User: Here is a target from the GIY-YIG nuclease family: MLRGIVTARSLMSITSASIPFTESLIANAPQAPGVFALWAGGGIVYYGRAMTIRIALDEQLRARMLSGERVSGCSWEVAADPEQRQRELMFGYLAAHQRMPLWNDPQRLPTC

And here is the starting nanobody: EVQLVESGGGLVQAGGSLRLSCVASGISVSDLAVAWYRQPPGNERDWVATIDPDRTQYADSVKGRFTVSRDNAKNTLYLQMNSLEPEDTATYYCWDMDREIWGQGTLVTVSS

Predicted complex (target, then binder):
Amino acid sequence: MLRGIVTARSLMSITSASIPFTESLIANAPQAPGVFALWAGGGIVYYGRAMTIRIALDEQLRARMLSGERVSGCSWEVAADPEQRQRELMFGYLAAHQRMPLWNDPQRLPTC
Amino acid sequence: EVQLVESGGGLVQAGGSLRLSCVASGISVSDLAVAWYRQPPGNERDWVATIDPDRTQYADSVKGRFTVSRDNAKNTLYLQMNSLEPEDTATYYCWDMDREIWGQGTLVTVSS
């Protein structure tokens, strides 16, 4: 039985450790399809998908600079089917927390 | 244009059952990732259940009592609610996770 491996549940979480969310560090992100997570307050606040992870992280950095929202870190995972992988991560988060990540939560409306 | 329309809400006595419908137009339900949410009077929306082509998940508060399902022929998602409690009183919404589109909601009132 592989229950310990299943509870590590790399299928339900991004496997890479988070790095600081800075322009210089995200410059090393893959130019490949996949998923990413944004971290704040000691936890994941957003799961995103991208056809090019590097570009998506640049867009997120710019958006957060404009909004003033603080992001402490990011992590990513290359995935051939980003939409499917994002759904897996979102379902894992829902199972653990009984809610969407804060910035994926549909109640989180843009401020005007 | 993609639209989701909820229906099937109403007044039901505690212990009763009700089936809500979420009818999709402009998109096939066979490919949808949808979350059911509910908003109790005077409160924020709470996650209830999620369904996509591969899996379903339920909030702990409804697990074992609520079931989500899909009818491709009618292009409709269902939320079957059994053993209803007064705490289940809320406006119920379906939400397209990928397109971030809400339905209009349907009110469920559970009397004690």
């Amino acid at each position: 039985m592989l229950r310990g491996i299943v509870t590590a549940r790399s299928l339900m979480s991004i496997t890479s450790a988070s790095i600081p969310f800075t322009e210089s560090l995200i410059a090393n992100a893959p130019q490949a399809p996949g998923v990413f997570a944004l971290w704040a307050g000691g936890g994941i606040v957003y799961y995103g998908r991208a056809m090019t992870i590097r570009i998506a992280l640049d867009e997120q950095l710019r958006a957060r600079m404009l909004s003033g929202e603080r992001v402490s870190g990011c992590s990513w995972e290359v995935a051939a089917d980003p939409e499917q992988r994002q759904r897996e991560l979102m379902f894992g988060y829902l199972a653990a927390h009984q809610r969407m990540p804060l910035w994926n939560d549909p109640q989180r409306l843009p401020t005007c | 244009e993609v639209q989701l329309v909820e229906s099937g809400g109403g007044l039901v006595q505690a212990g009763g059952s009700l089936r809500l419908s979420c009818v999709a137009s402009g998109i096939s339900v066979s490919d949808l990732a949808v979350a059911w949410y509910r908003q109790p009077p005077g409160n924020e929306r709470d996650w209830v259940a999620t369904i996509d082509p591969d899996r379903t998940q339920y909030a702990d508060s409804v697990k074992g009592r609520f079931t989500v399902s899909r009818d491709n022929a009618k292009n409709t998602l269902y939320l079957q609610m059994n053993s209803l409690e007064p705490e289940d009183t809320a406006t119920y919404y379906c939400w397209d996770m990928d397109r971030e589109i809400w339905g209009q909601g349907t009110l469920v009132t559970v009397s004690s």

How does it sit on the target?

Model: The structures and binding outcomes here are all computed predictions, not measurements. Numbering runs sequentially along each chain, not by an antibody scheme.

The binder's T50, D52, R55 and Q57 in CDR2, with M97 in CDR3, gather around F91 on a target helix. Target R87 forms a salt bridge with binder D98, rests against A33 and hydrogen-bonds to the backbone of D31. In the binder's framework, W47 meets target L94 and Q98, while Y37 and W102 join W95 of CDR3 against target P106.

User: Does the binder mutation W95I cost us anything in binding?

Model: No, predicted binding holds. The smaller isoleucine gives up the tryptophan's contact with target P106. Meanwhile, binder Y37 gains a hydrogen bond to the backbone of target M100, and W102 reaches target Q107, which may compensate. The starting design remains the current lead.

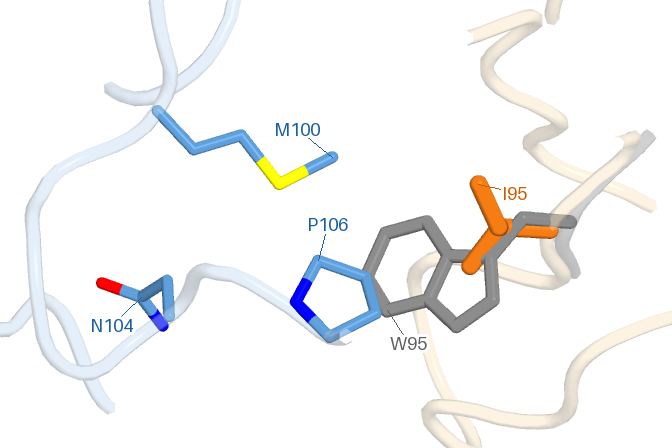
W95I near target M100, N104 and P106, with the old side chain gray, the new one orange and target residues blue. Here and below, any dashes link polar atoms that lie close in one sampled model; the text follows the consensus of the predictions, so the two can differ.

User: Does the variant with Q57Y and D98Y lose affinity?

Model: Yes, predicted affinity falls sharply. Q57 hydrogen-bonds to the backbone of target F91, and D98 pairs with target R87, despite lying near the like-charged E83. Tyrosine cannot keep that salt bridge, but the variant has no reliable pose, and neither mutation can be singled out.

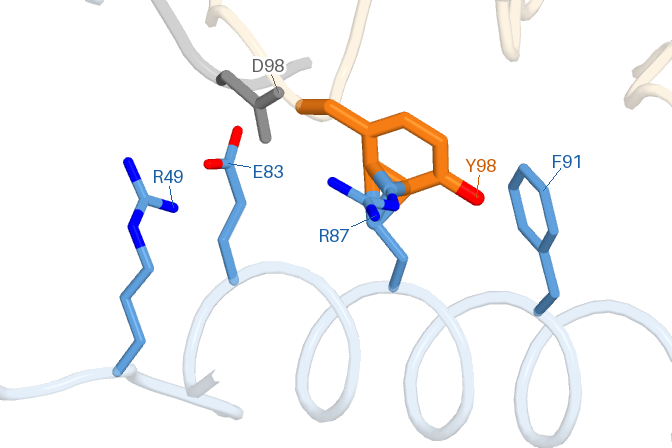
D98Y beside target R49, E83, R87 and F91.

User: Say we engineer in T50R and R55K. Gain, loss, or no real change?

Model: A predicted loss. Both original residues lie against target F91. A long, charged arginine at 50 may fit poorly beside that ring, though the variant's placement is too uncertain to tell.

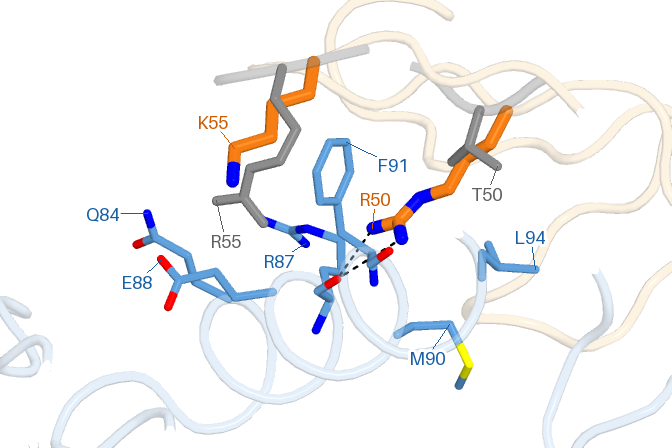
T50R and R55K with target R87, F91 and L94.

User: Does R55S with Q57E improve binding, or is it a liability?

Model: Neither; it's predicted to be neutral. Both positions still touch target F91, and E57 trades the backbone hydrogen bond for contact with target A95. That bond seems dispensable. The starting design is still the current lead.

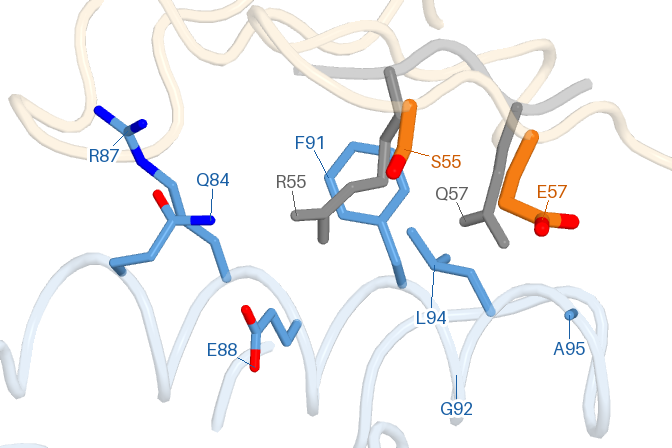
R55S and Q57E around target F91 and A95.

User: Do D52L and R55W leave binding unchanged?

Model: No, predicted binding goes down. Two charged CDR2 residues touching target F91 become hydrophobic, which might seem to suit an aromatic neighbour. With no dependable pose, the contacts cannot explain the drop.

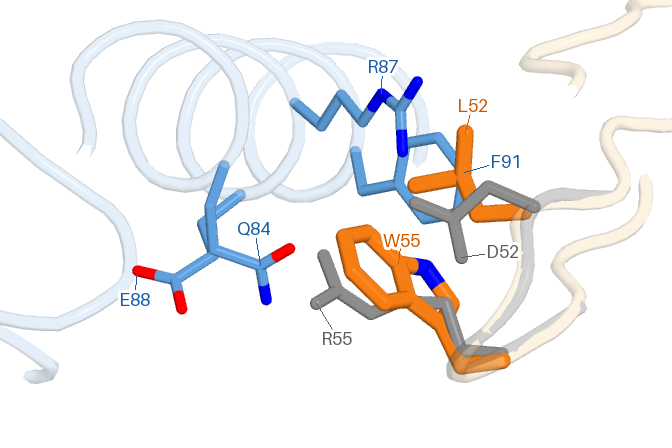
D52L and R55W, laid onto the earlier design's pose, near target R87, E88 and F91.

User: Do T50L and D52S cost us any binding?

Model: No, they gain binding in the prediction, and this becomes the current lead. Both positions touch target F91 before and after. Leucine plausibly offers the ring more nonpolar surface than threonine, but this step does not separate the two mutations.

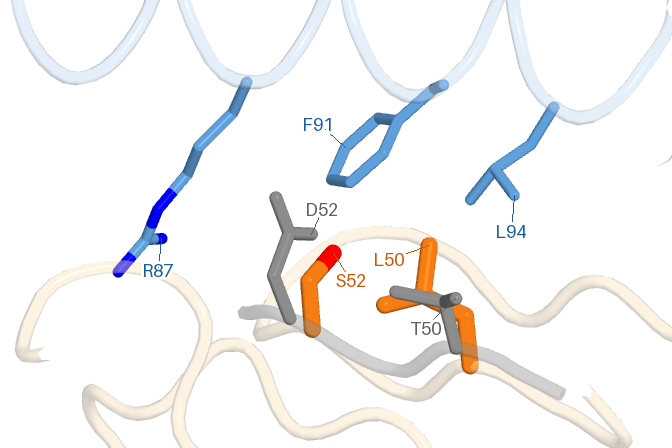
T50L and D52S beside target R87, F91 and L94.

User: Does adding D54E and Q57V lose affinity?

Model: No, predicted affinity rises, and both join the current lead. D54 only grazes the target, whereas the longer glutamate hydrogen-bonds to target Q84. Valine gives up the backbone hydrogen bond but lies against target F91 and A95, a nonpolar patch that should suit it. Binder L50 also reaches target L94, while M97 leaves F91. Either mutation could be responsible.

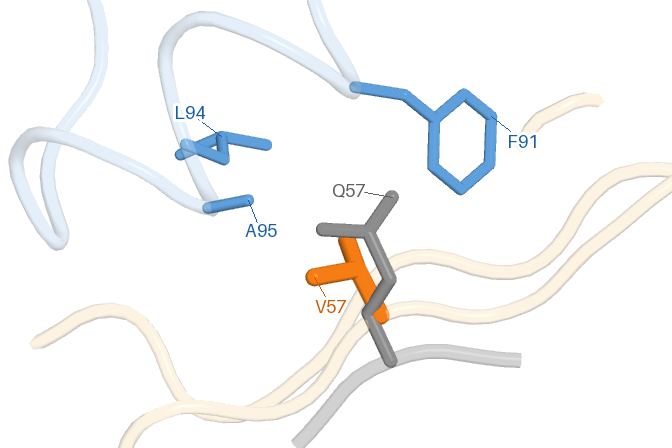
Q57V with target F91, L94 and A95.

User: Say we introduce A33P and V57K. Gain, loss, or no real change?

Model: A large predicted loss, with no trustworthy pose. Proline could distort CDR1 where A33 meets target R87, and lysine brings a charge to where valine covers target F91 and A95. Both explanations are inferences.

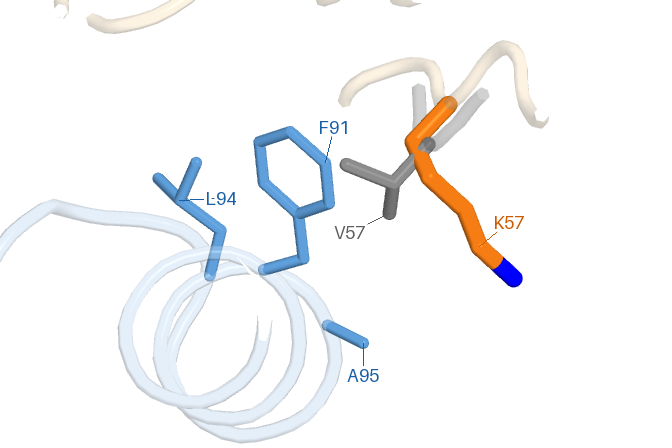
V57K near target F91, L94 and A95.

User: Do R55L and V57F improve binding, or are they a liability?

Model: They're predicted to be a serious liability. In the current lead, R55 touches target M12 and F91, and V57 sits against the helix. Phenylalanine may be too bulky there, but the variant cannot be placed with confidence.

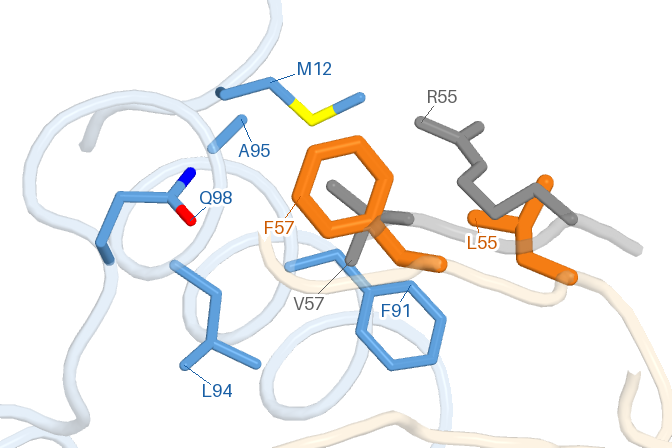
R55L and V57F with target M12, F91, L94 and A95.

User: Do S52F and A59L leave binding unchanged?

Model: No, computed binding goes far down. F52 keeps serine's contact with target F91 and adds R87, while position 59 in CDR2 only brushes target Q98 either way. The new ring may crowd the site; extra contact need not mean a better fit.

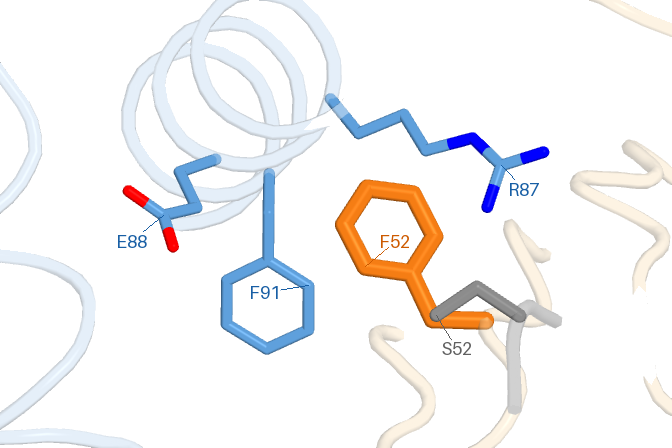
S52F beside target R87, E88 and F91.

User: Does S52R alone cost us anything?

Model: Yes, a great deal of predicted binding is lost. Arginine keeps target F91 and reaches E88, but it brings bulk and positive charge close to target R87. Either could be unfavorable.

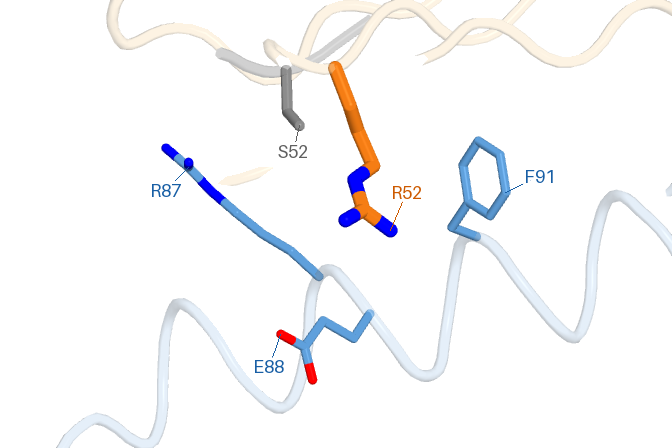
S52R beside target R87, E88 and F91.

User: Does the variant with R55V and Y58L lose affinity?

Model: Yes, modelled affinity drops steeply. V55 keeps target F91 but loses M12, and position 58 stays at the fringe of target Q98. Binder A33 and M97 now touch F91 while V57 slips off it, so these CDR2 mutations may shift how the binder cradles the ring.

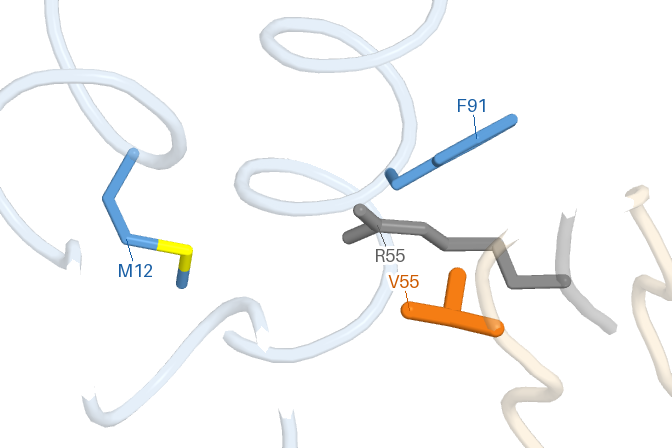
R55V with target M12 and F91.

User: Say we put in D31Y and M97I. Gain, loss, or no real change?

Model: A predicted loss. Position 31 loses its backbone hydrogen bond to target R87, and position 97 moves from target R87 and M90 to F91 and M100. Binder V57 also loses F91, and W95 loses M100. A looser hold on R87 may contribute.

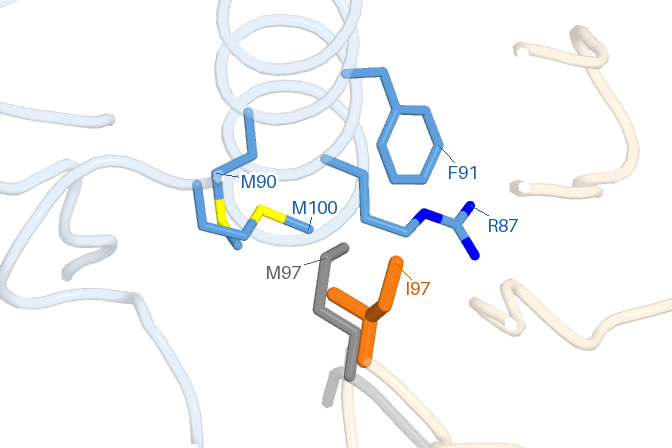
M97I among target R87, M90, F91 and M100.

User: Does D31T with R55G improve binding, or is it a liability?

Model: Neither; the prediction is neutral, so the current lead stays. T31 loses the backbone hydrogen bond to target R87, and glycine gives up target M12 and most contact with F91. Binder M97 also leaves R87, but E54 forms a salt bridge with it, perhaps offsetting those losses.

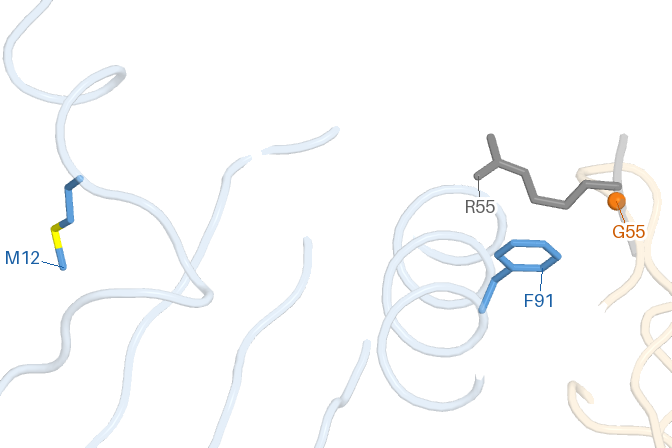
R55G with target M12 and F91.

User: Does S52D leave binding unchanged?

Model: No, predicted binding goes up, and the restored aspartate enters the current lead. Both residues touch target F91, so contacts alone don't explain it. A small, negative side chain may suit the nearby target R87. This also suggests that T50L drove the earlier paired gain.

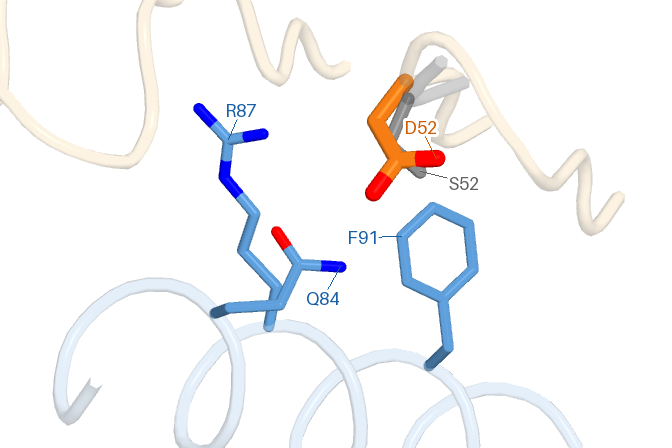
S52D near target Q84, R87 and F91.

User: Do V57Q and M97H cost us binding?

Model: Yes, the predicted cost is large. Glutamine regains its hydrogen bond to the backbone of target F91 but gives up valine's contacts with L94 and A95. Histidine hydrogen-bonds to target Q86 and touches M90 and F91, leaving R87, while binder W95 loses target M100. The new polar bonds apparently do not repay the lost packing.

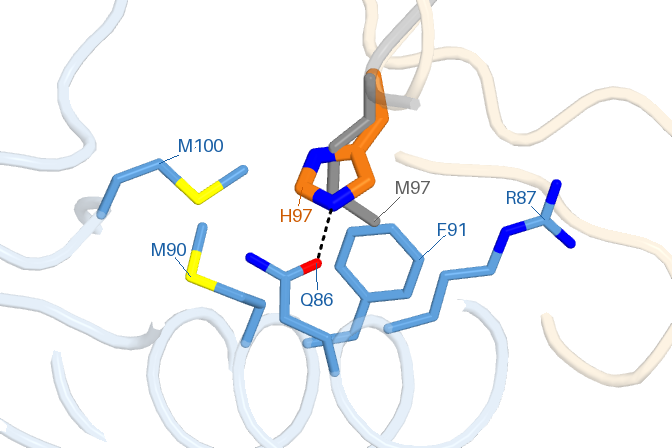
M97H among target Q86, R87, M90 and F91.

User: Does the M97W variant lose affinity?

Model: Yes, it is expected to lose affinity. Tryptophan keeps target M90 and adds Q86 and M100, but leaves R87. Binder D31 and A33 lose R87 too, and W95 loses M100. Although D52 gains contact with R87 and D98 forms a salt bridge with target R49, the large ring seems to displace useful neighbours.

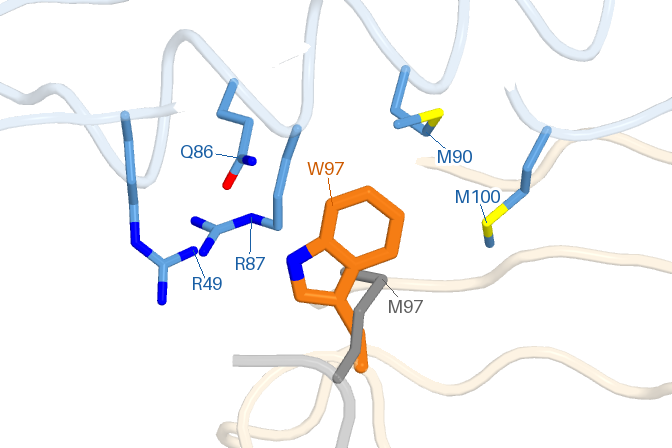
M97W among target R49, Q86, R87, M90 and M100.

User: Which design comes out best overall?

Model: The one carrying T50L, D54E and Q57V, with D52 as in the start. It is predicted to bind far better than the starting design, with a confidently modelled interface.

Its sequence is: EVQLVESGGGLVQAGGSLRLSCVASGISVSDLAVAWYRQPPGNERDWVALIDPERTVYADSVKGRFTVSRDNAKNTLYLQMNSLEPEDTATYYCWDMDREIWGQGTLVTVSS

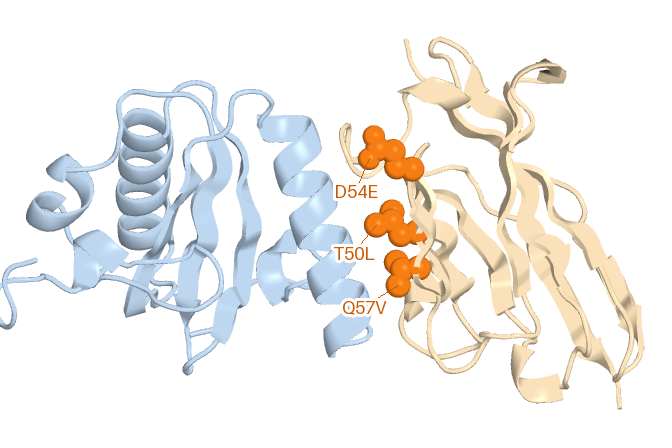
The whole final complex, with the target pale blue, the binder pale orange and side chains that differ from the start as orange spheres.

User: What does this target want from a binder?

Model: The predictions favor moderately sized nonpolar side chains over target F91, L94 and A95: leucine at binder position 50 and valine at 57, alongside W47. At the polar end of the site they favor acidic residues, with binder D52 near target R87, E54 bonding to target Q84 and D98 pairing with R87. A flexible methionine at 97 fits against target R87 and M90, while binder W95 and W102 cover target P106.

Position 95 tolerates isoleucine, and 55 tolerates serine or glycine in the pairs tried. The clearest things to avoid are arginine at 52 and tryptophan at 97, each unfavorable alone. Hydrophobic residues at 52 or 55, and aromatics or lysine at 57, also fare poorly in the predictions, though only in paired mutations, where the blame cannot be assigned.